Fitting a minibinder to a TetR family regulator

A tyrosine stands on one of this target's helices, with small alanines close by and a charged lysine a turn away. The target is a TetR family transcriptional regulator from Micrococcales, possibly just one domain of it, and the binder is a helical miniprotein of 81 residues. Every structure and effect described here comes from computer prediction and may not match real binding.

The target sequence: MGVARVISEAGVAKATLYAHFSSKEDLVRAYLERQAERSEREIDSLERRGVHGGLLIRAVFDLAAAAAAQDWYAGCCFIAAAAEHLDDSGGISRVLADQRQSLLQRFDRCLDDSDPRSRDRIARQLMALLDGAKIASLEEGASAFDAVIPLVDLLATGTALAAPAEELRL

The starting binder: SEEEQKKEAAKAVEKIAKVFKSDPDNPEKVIAEIKEIFAKFPPNSKELEDFKEAMRKYLKEARKESGVSPLLINILLDILD

The two are predicted to dock like this:
């Protein structure tokens, strides 16, 4: 009863927020900003509960898989916005760039490698895996994430494993 | 009756669908219509849940149509969630 009422009131608040934009571009920018903030809060909440390092990197993938498992899942809004607004030189492009950079920096901070160039390379590899799994999930559903998880776990343990992957042994 | 309530939900969605089809790149009127329905009914009322279910069904089908922005559909689905 009370939780359901809060959900309905949140829906009215969202509708009110979106009803006042005079252009599609401003609406899309505001929506993307809200989604980026929501995503950041979810990751921050995990961190406050003690999820750190490679476990936090893995949790980011788990959050994306959980979203892809929802009945109403319609794809990643940031990927969709990038495709729809290729020529945007303003607010949408800035939100997309900021969201991407924020996540890259988060991955970098979670990696246990002292070399900043190595951390940047691995963070970009993780980002590519995340983007690829999100796109594949439109066809395959959330199980698309199962294919990348072993590589995510390998990359997330920091400096290359001493042996080439006892965790990858067949 | 349940049948009458579902007919009212379908009617509301049909009105909104007509508005959306007339200007699919400008969702302002559609969002305003959805807001009015949310304000009209108590949270978790049968009427509101019937409307949300019917509206989600419409939007999922509309997303498949060429010329419809998937991102705008996502925004509308987010409002219904």
């Amino acid at each position: 009863m009370g939780v359901a009422r809060v959900i309905s009131e949140a829906g009215v608040a969202k509708a009110t927020l979106y009803a006042h934009f005079s252009s599609k571009e401003d609406l899309v920018r505001a929506y993307l900003e809200r989604q980026a903030e929501r995503s950041e809060r979810e990751i921050d909440s995990l961190e406050r509960r003690g999820v750190h390092g490679g476990l936090l990197i893995r949790a980011v993938f788990d959050l994306a898989a959980a979203a892809a498992a929802q009945d109403w899942y319609a794809g990643c809004c940031f990927i969709a916005a990038a495709a729809e607004h290729l020529d945007d030189s303003g607010g949408i492009s800035r939100v997309l760039a900021d969201q991407r950079q924020s996540l890259l920096q988060r991955f970098d901070r979670c990696l246990d490698d002292s070399d900043p160039r190595s951390r940047d390379r691995i963070a970009r590899q993780l980002m590519a895996l995340l983007d690829g799994a999100k796109i594949a999930s439109l066809e395959e559903g959330a199980s698309a994430f199962d294919a990348v998880i072993p590589l995510v776990d390998l990359l997330a343990t920091g400096t290359a494993l001493a042996a080439p992957a006892e965790e990858l042994r067949l | 009756s349940e049948e009458e309530q579902k007919k009212e939900a379908a009617k509301a969605v049909e009105k909104i669908a007509k508005v959306f089809k007339s200007d699919p790149d400008n969702p302002e009127k559609v969002i305003a219509e959805i807001k009015e329905i949310f304000a009209k009914f108590p949270p978790n009322s049968k009427e509101l849940e019937d409307f949300k279910e019917a509206m989600r069904k419409y939007l999922k089908e509309a997303r498949k149509e060429s010329g419809v922005s998937p991102l705008l559909i996502n925004i509308l689905l987010d409002i219904l969630d």

The binder meets the target mainly through its second and fourth helices. Each trial alters the best design so far, called the incumbent, and is judged against it.

1. True or false: Asp25Glu with Pro43Phe strengthens predicted binding. Both binder residues sit in loops, where Asp25 forms a salt bridge with the target's Lys24 and Pro43 rests against its Ser8. False; predicted binding is essentially unchanged, and the incumbent stays. Glu25 keeps the salt bridge, while Phe43 touches the target's Ile7 instead of Ser8. Elsewhere, the binder's Asp78 loses its salt bridge to the target's Lys14, and its Asn74 meets the target's Tyr31. Either acid seems able to serve at position 25, though the paired changes could mask each other.

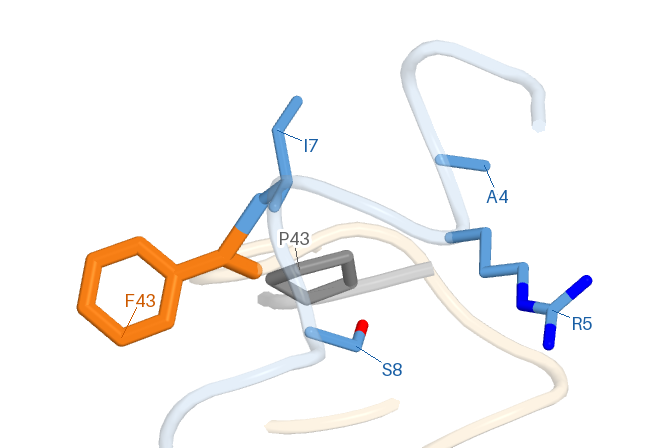
Pro43Phe beside the target's Ala4, Arg5, Ile7 and Ser8, with the old side chain gray, the new one orange and the target's residues blue. In every panel, a dashed line is a polar contact in that particular model; a bond that most other predictions lack is treated as absent in the text.

2. Where does Ile31Lys belong: stronger binder, weaker binder or no change? The binder's Ile31, on its second helix, lies against the target's Tyr18, Ala19 and Leu27. It is predicted to be a far weaker binder, and is dropped. The variant has no reliable placement on the target, so its contacts cannot be read. A likely reason is that lysine brings a charge into a largely nonpolar patch, where it would give up water and get little in return.

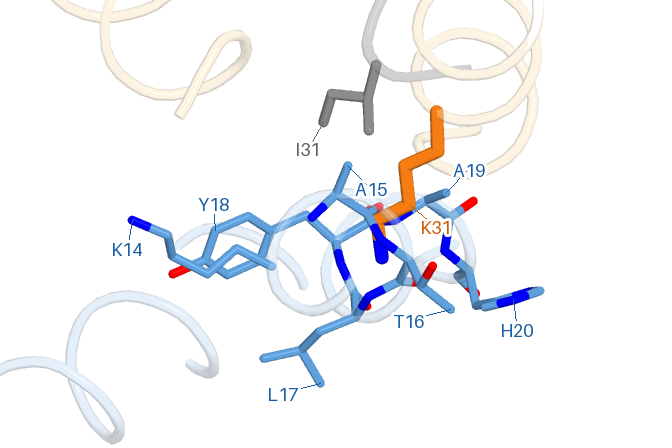
Ile31Lys, laid onto the earlier design's pose, near the target's Ala15, Tyr18 and Ala19.

3. Which way does predicted affinity move with Ile31Met and Ser69Asp? The binder's Ile31 covers that same patch, and its Ser69, in the loop before the fourth helix, hydrogen bonds to the target's Glu84. Nowhere much; the prediction stays put, and so does the incumbent. Met31 holds on to the target's Tyr18 and Leu27 but not Ala19, which suggests that another hydrophobic side chain can do this job. Asp69 gains a salt bridge with the target's Lys24 but sits close to the like charge of Glu84, and those effects may cancel.

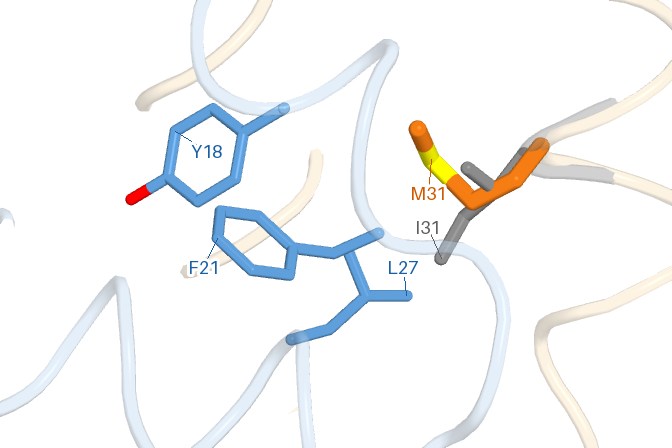
Ile31Met, with the old binder laid onto the new pose, beside the target's Tyr18, Phe21 and Leu27.

4. Is the Asn44Gln variant a stronger binder? The binder's Asn44 is a loop residue that touches the target's Ala4. No, it is predicted to bind about as well, and the change is not kept. Glutamine has the same amide on a longer stalk and finds no lasting partner on the target. The contact with Ala4 apparently contributes little.

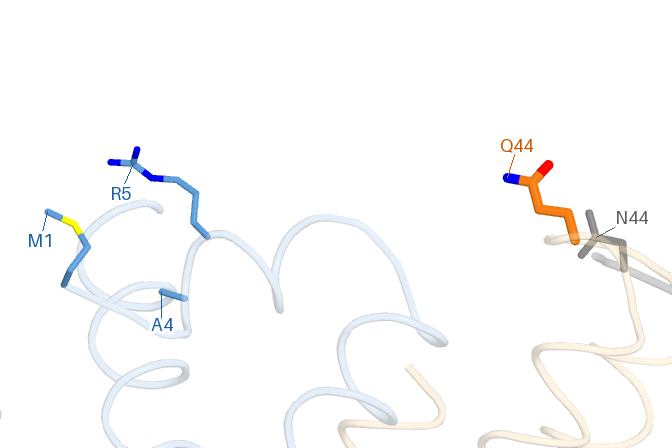
Asn44Gln near the target's Met1, Ala4 and Arg5.

5. Would Leu71Ile and Ile75Tyr be worth keeping? Both lie on the binder's fourth helix. Leu71 nestles among the target's Val28, Tyr31, Cys77 and Ala81 and makes a backbone hydrogen bond to Glu84, while Ile75 meets the target's Tyr18, Leu27, Val28 and Tyr31. No, predicted binding declines sharply, and the incumbent stands. No trustworthy arrangement of the complex emerges. A tyrosine may be too bulky for a spot already flanked by the target's own tyrosines, but this trial alone cannot divide the blame.

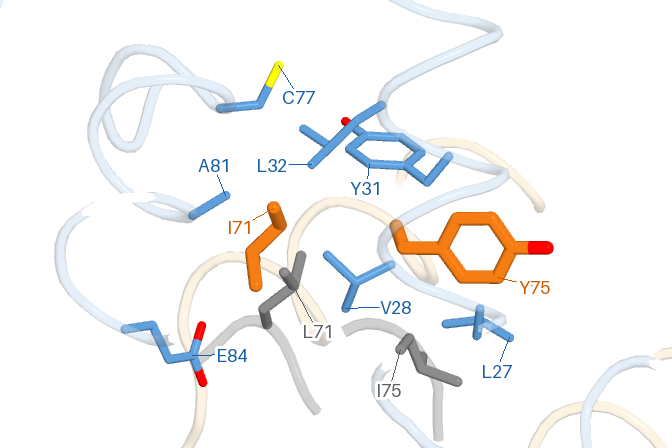
Leu71Ile and Ile75Tyr among the target's Leu27, Val28, Tyr31, Cys77, Ala81 and Glu84.

6. What does Ile31Glu do to binding? The binder's Ile31 is still in place against the target's Tyr18, Ala19 and Leu27. It greatly weakens predicted binding, and is discarded. As with lysine, the binder's position becomes uncertain. Both signs of charge have now fared badly where methionine was tolerated, so the patch probably needs a nonpolar partner.

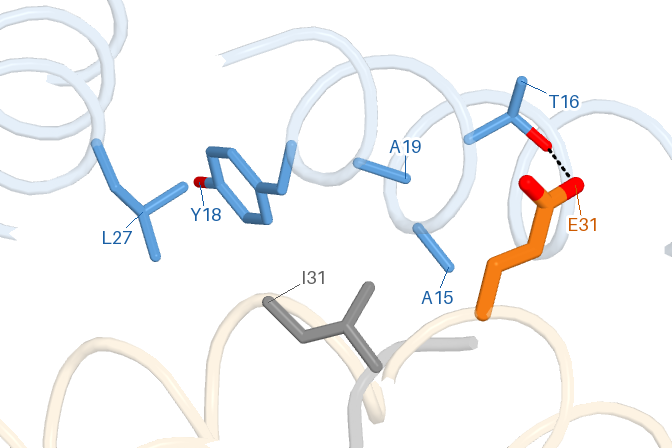
Ile31Glu beside the target's Ala15, Tyr18, Ala19 and Leu27.

7. True or false: Ile75Asp strengthens predicted binding. The binder's Ile75 sits between the target's Tyr18 and Tyr31, with Leu27 and Val28 alongside. False; predicted binding gets much weaker, and Ile75 stays. The prediction offers no convincing complex to inspect. Aspartate is short and charged, so it presumably loses the hydrophobic contact while also paying to bury a carboxylate.

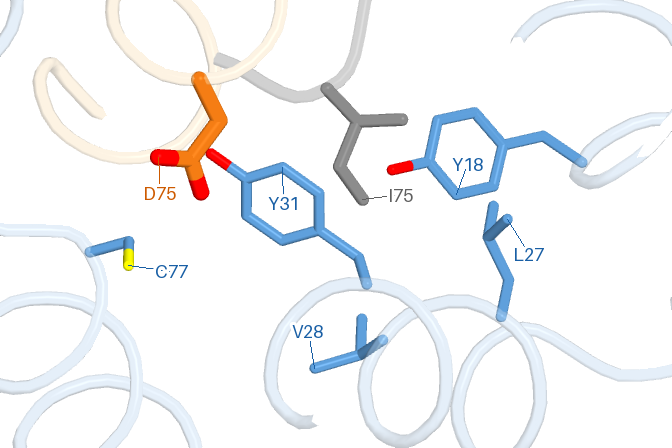
Ile75Asp, laid onto the earlier design's pose, among the target's Tyr18, Leu27, Val28 and Tyr31.

8. Stronger, weaker or no change: how would you sort Glu28Met with Glu49Gln? The binder's Glu28, on the second helix, only grazes the target's Ala19, and its Glu49, on the third, has no regular contact with the target. Stronger, by prediction, and both changes enter the incumbent. Met28 settles against the target's Ala19 and Phe21, while Gln49 still touches nothing consistently. The binder's Asn74 gains a hydrogen bond to the backbone of the target's Gly75, although its Ile75 loses contact with Leu27 and its Asp78 loses a hydrogen bond to Tyr18. Added nonpolar contact from methionine is a plausible cause, but the two changes are not separated here.

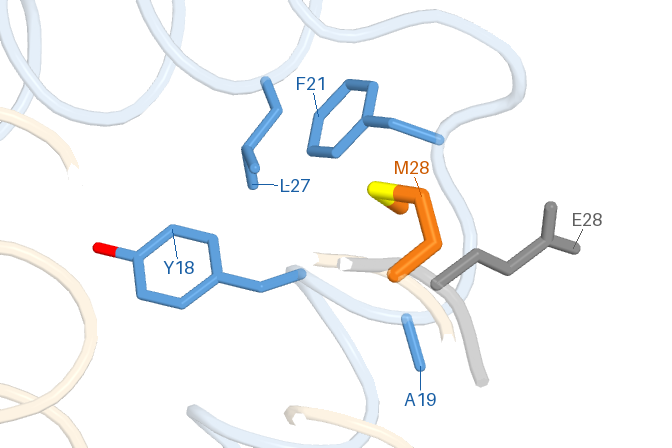
Glu28Met beside the target's Tyr18, Ala19, Phe21 and Leu27.

9. In which direction do Asp25Glu and Ile75Lys send predicted affinity? In the new incumbent, Asp25 only brushes the target's Lys24, and Ile75 lies against the target's Tyr18, Val28 and Tyr31. Steeply downward, so neither is kept. The variant finds no dependable way to sit on the target. Lys75 is the likelier culprit, since Glu25 was tolerated in the first trial and every replacement of Ile75 has come with a large predicted loss.

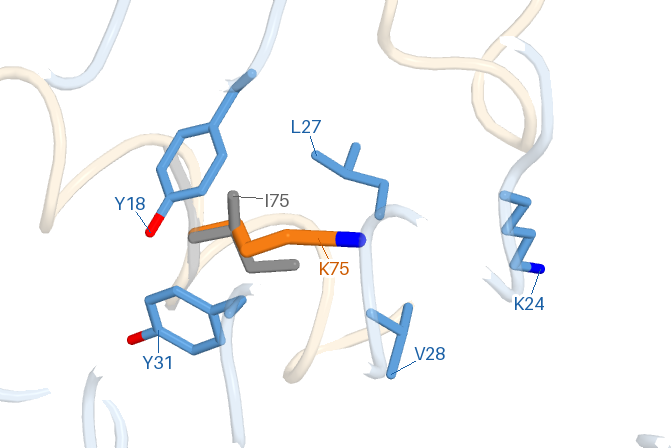
Ile75Lys near the target's Tyr18, Lys24, Leu27, Val28 and Tyr31.

10. Does Ile79Val make a stronger binder? The binder's Ile79, near the end of the fourth helix, touches the target's Ala15 and Tyr18. Yes, it is predicted to be stronger, and it becomes the incumbent. Valine keeps the same partners with one carbon fewer. Around it, the binder's Asp78 regains its hydrogen bond to Tyr18, Asp25 regains its salt bridge with Lys24 and Lys35 meets Ala15, while Ile31 slips off Leu27. The smaller side chain may let the binder seat itself better, though its own contacts do not explain the gain.

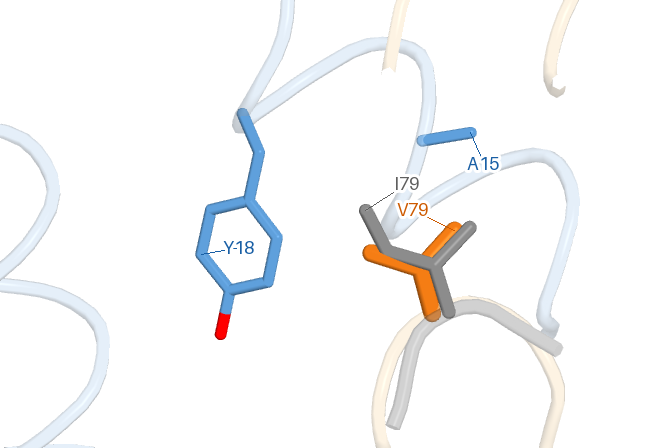
Ile79Val against the target's Ala15 and Tyr18.

11. If Leu71His were adopted, would it earn its place? The binder's Leu71 occupies the pocket formed by the target's Val28, Tyr31, Cys77 and Ala81, with a backbone hydrogen bond to Glu84. No, predicted binding falls a long way, and the incumbent is unchanged. His71 leaves those partners to touch the target's Ala74 and Ala80, hydrogen bonding to the backbone of Ala74. The whole binder shifts, and its Ile31 loses the target's Ala15 and Tyr18. A flat, polar ring seems a poor match for this pocket, and the new hydrogen bond does not appear to compensate.

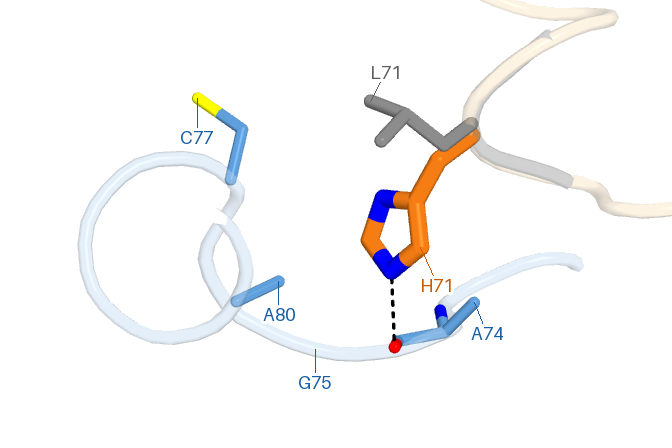
Leu71His, with the old binder laid onto the new pose, near the target's Ala74, Gly75, Cys77 and Ala80.

12. What does Leu71Ile do on its own? The binder's Leu71 again starts among the target's Val28, Tyr31, Cys77 and Ala81, with its backbone bond to Glu84. It strengthens predicted binding and joins the incumbent. Ile71 keeps all those contacts and also leans against Glu84. The binder's Pro70 now touches Glu84 too, and its Ile75 picks up Tyr18, while its Asp81 loses a salt bridge with the target's Arg38. Isoleucine branches closer to the backbone than leucine, which may suit the pocket's shape. This points to Ile75Tyr as the trouble in the fifth trial, although that was an earlier design.

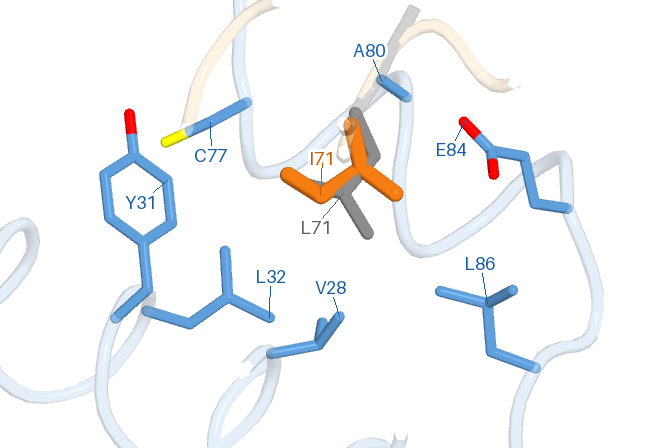
Leu71Ile among the target's Val28, Tyr31, Leu32, Cys77, Ala80 and Glu84.

13. True or false: Pro43Gln improves predicted binding. The binder's Pro43 now rests against the target's Arg5 and Ser8. False; predicted binding hardly moves, and proline stays. Gln43 trades those neighbors for the target's Ile7, the residue that phenylalanine also reached. With such different side chains faring alike, this loop position looks permissive.

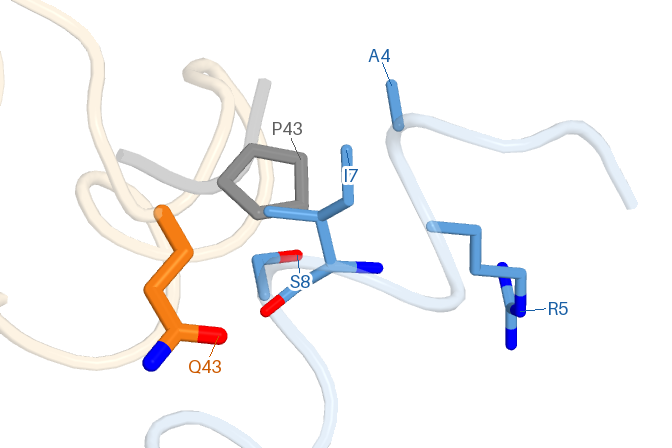
Pro43Gln beside the target's Ala4, Arg5, Ile7 and Ser8.

14. Which bin takes Arg63Met: stronger, weaker or no change? The binder's Arg63, on the third helix, touches the target's Ala74 and Leu138 and hydrogen bonds to the backbone of Ala74. No change is predicted, so the incumbent remains. Met63 keeps only the nonpolar contact with Ala74. Farther off, the binder's Phe38 loses the target's Gly11 and Val12, and its Asp78 gains contact with Lys14. Arginine's charge and hydrogen bond appear dispensable here.

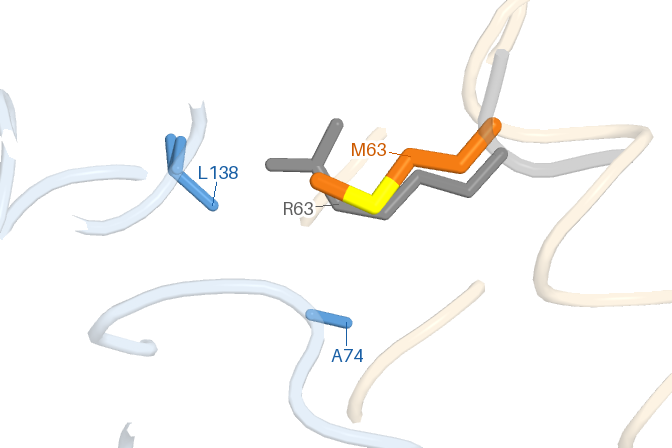
Arg63Met beside the target's Ala74 and Leu138.

15. Where does predicted affinity go with Pro70Glu? The binder's Pro70, at the start of the fourth helix, lies against the target's Glu84. It stays about level, and the change is not carried forward. Glu70 makes a backbone hydrogen bond to Glu84, and the binder's Asn74 gains one to the backbone of the target's Ala74. Replacing proline frees a backbone NH, but any benefit may be offset by bringing two acids together or by losing proline's rigidity.

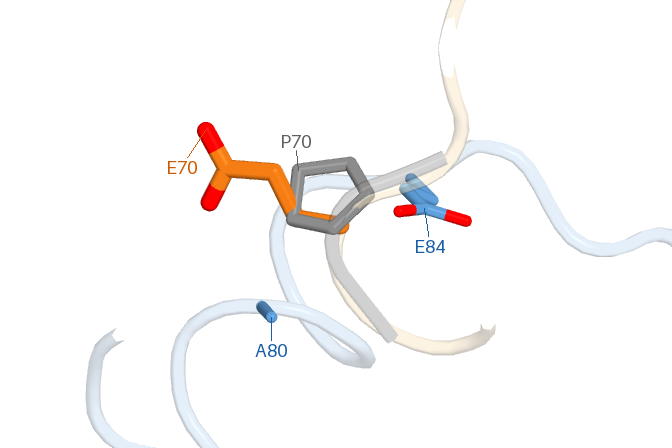
Pro70Glu near the target's Ala80 and Glu84.

16. Is the Met28Glu variant a stronger binder? By now the binder's Met28 stretches across the target's Ala19, Phe21, Ser23, Lys24 and Leu27. No, it is predicted to be weaker, and methionine stays. Glu28 holds no consistent contact, and the binder's Pro27 loses the target's Lys24. New hydrogen bonds from the binder's Ser69 to Lys24 and from its Asn74 to the backbone of the target's Gly75 do not make up the difference. Because Gln49 is still present, this reversal isolates position 28 and supports methionine as a source of the eighth trial's gain.

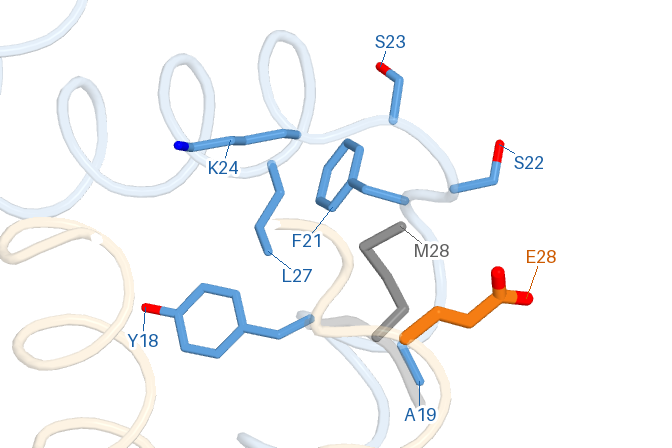
Met28Glu near the target's Ala19, Phe21, Ser23, Lys24 and Leu27.

The best design overall is the incumbent from the twelfth trial, carrying Glu28Met, Glu49Gln, Leu71Ile and Ile79Val. It is predicted to bind far better than the starting design, and its interface is modelled with confidence.

The final binder: SEEEQKKEAAKAVEKIAKVFKSDPDNPMKVIAEIKEIFAKFPPNSKELQDFKEAMRKYLKEARKESGVSPILINILLDVLD

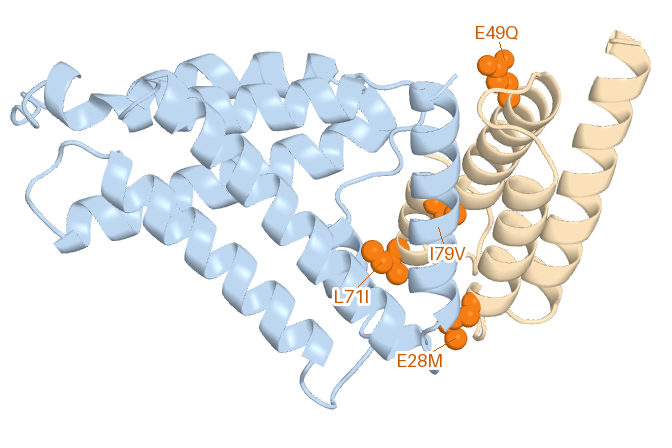
The whole final complex, with the target pale blue, the binder pale orange and the side chains that differ from the start shown as orange spheres.

The predictions favor a binder that covers the target's Tyr18, Leu27, Val28 and Tyr31 with hydrophobic side chains of moderate size. Binder positions 31, 71 and 75 appear to carry the interface. They favor isoleucine at 31, with methionine apparently tolerated, isoleucine over leucine at 71, and the original isoleucine at 75. Methionine at 28 extends the contact toward the target's Phe21, and valine is preferred to isoleucine at 79, against Ala15 and Tyr18.

Polar contacts surround this core. In the final model, the binder's Asp25 pairs with the target's Lys24, and its Asp78 with Lys14 and Arg38, though Asp78 itself was never varied. The changes tried at binder positions 43, 44, 63, 69 and 70 made little predicted difference. What the predictions advise against is charge at 31 or 75, glutamate at 28, histidine at 71 and, probably, a bulky ring at 75.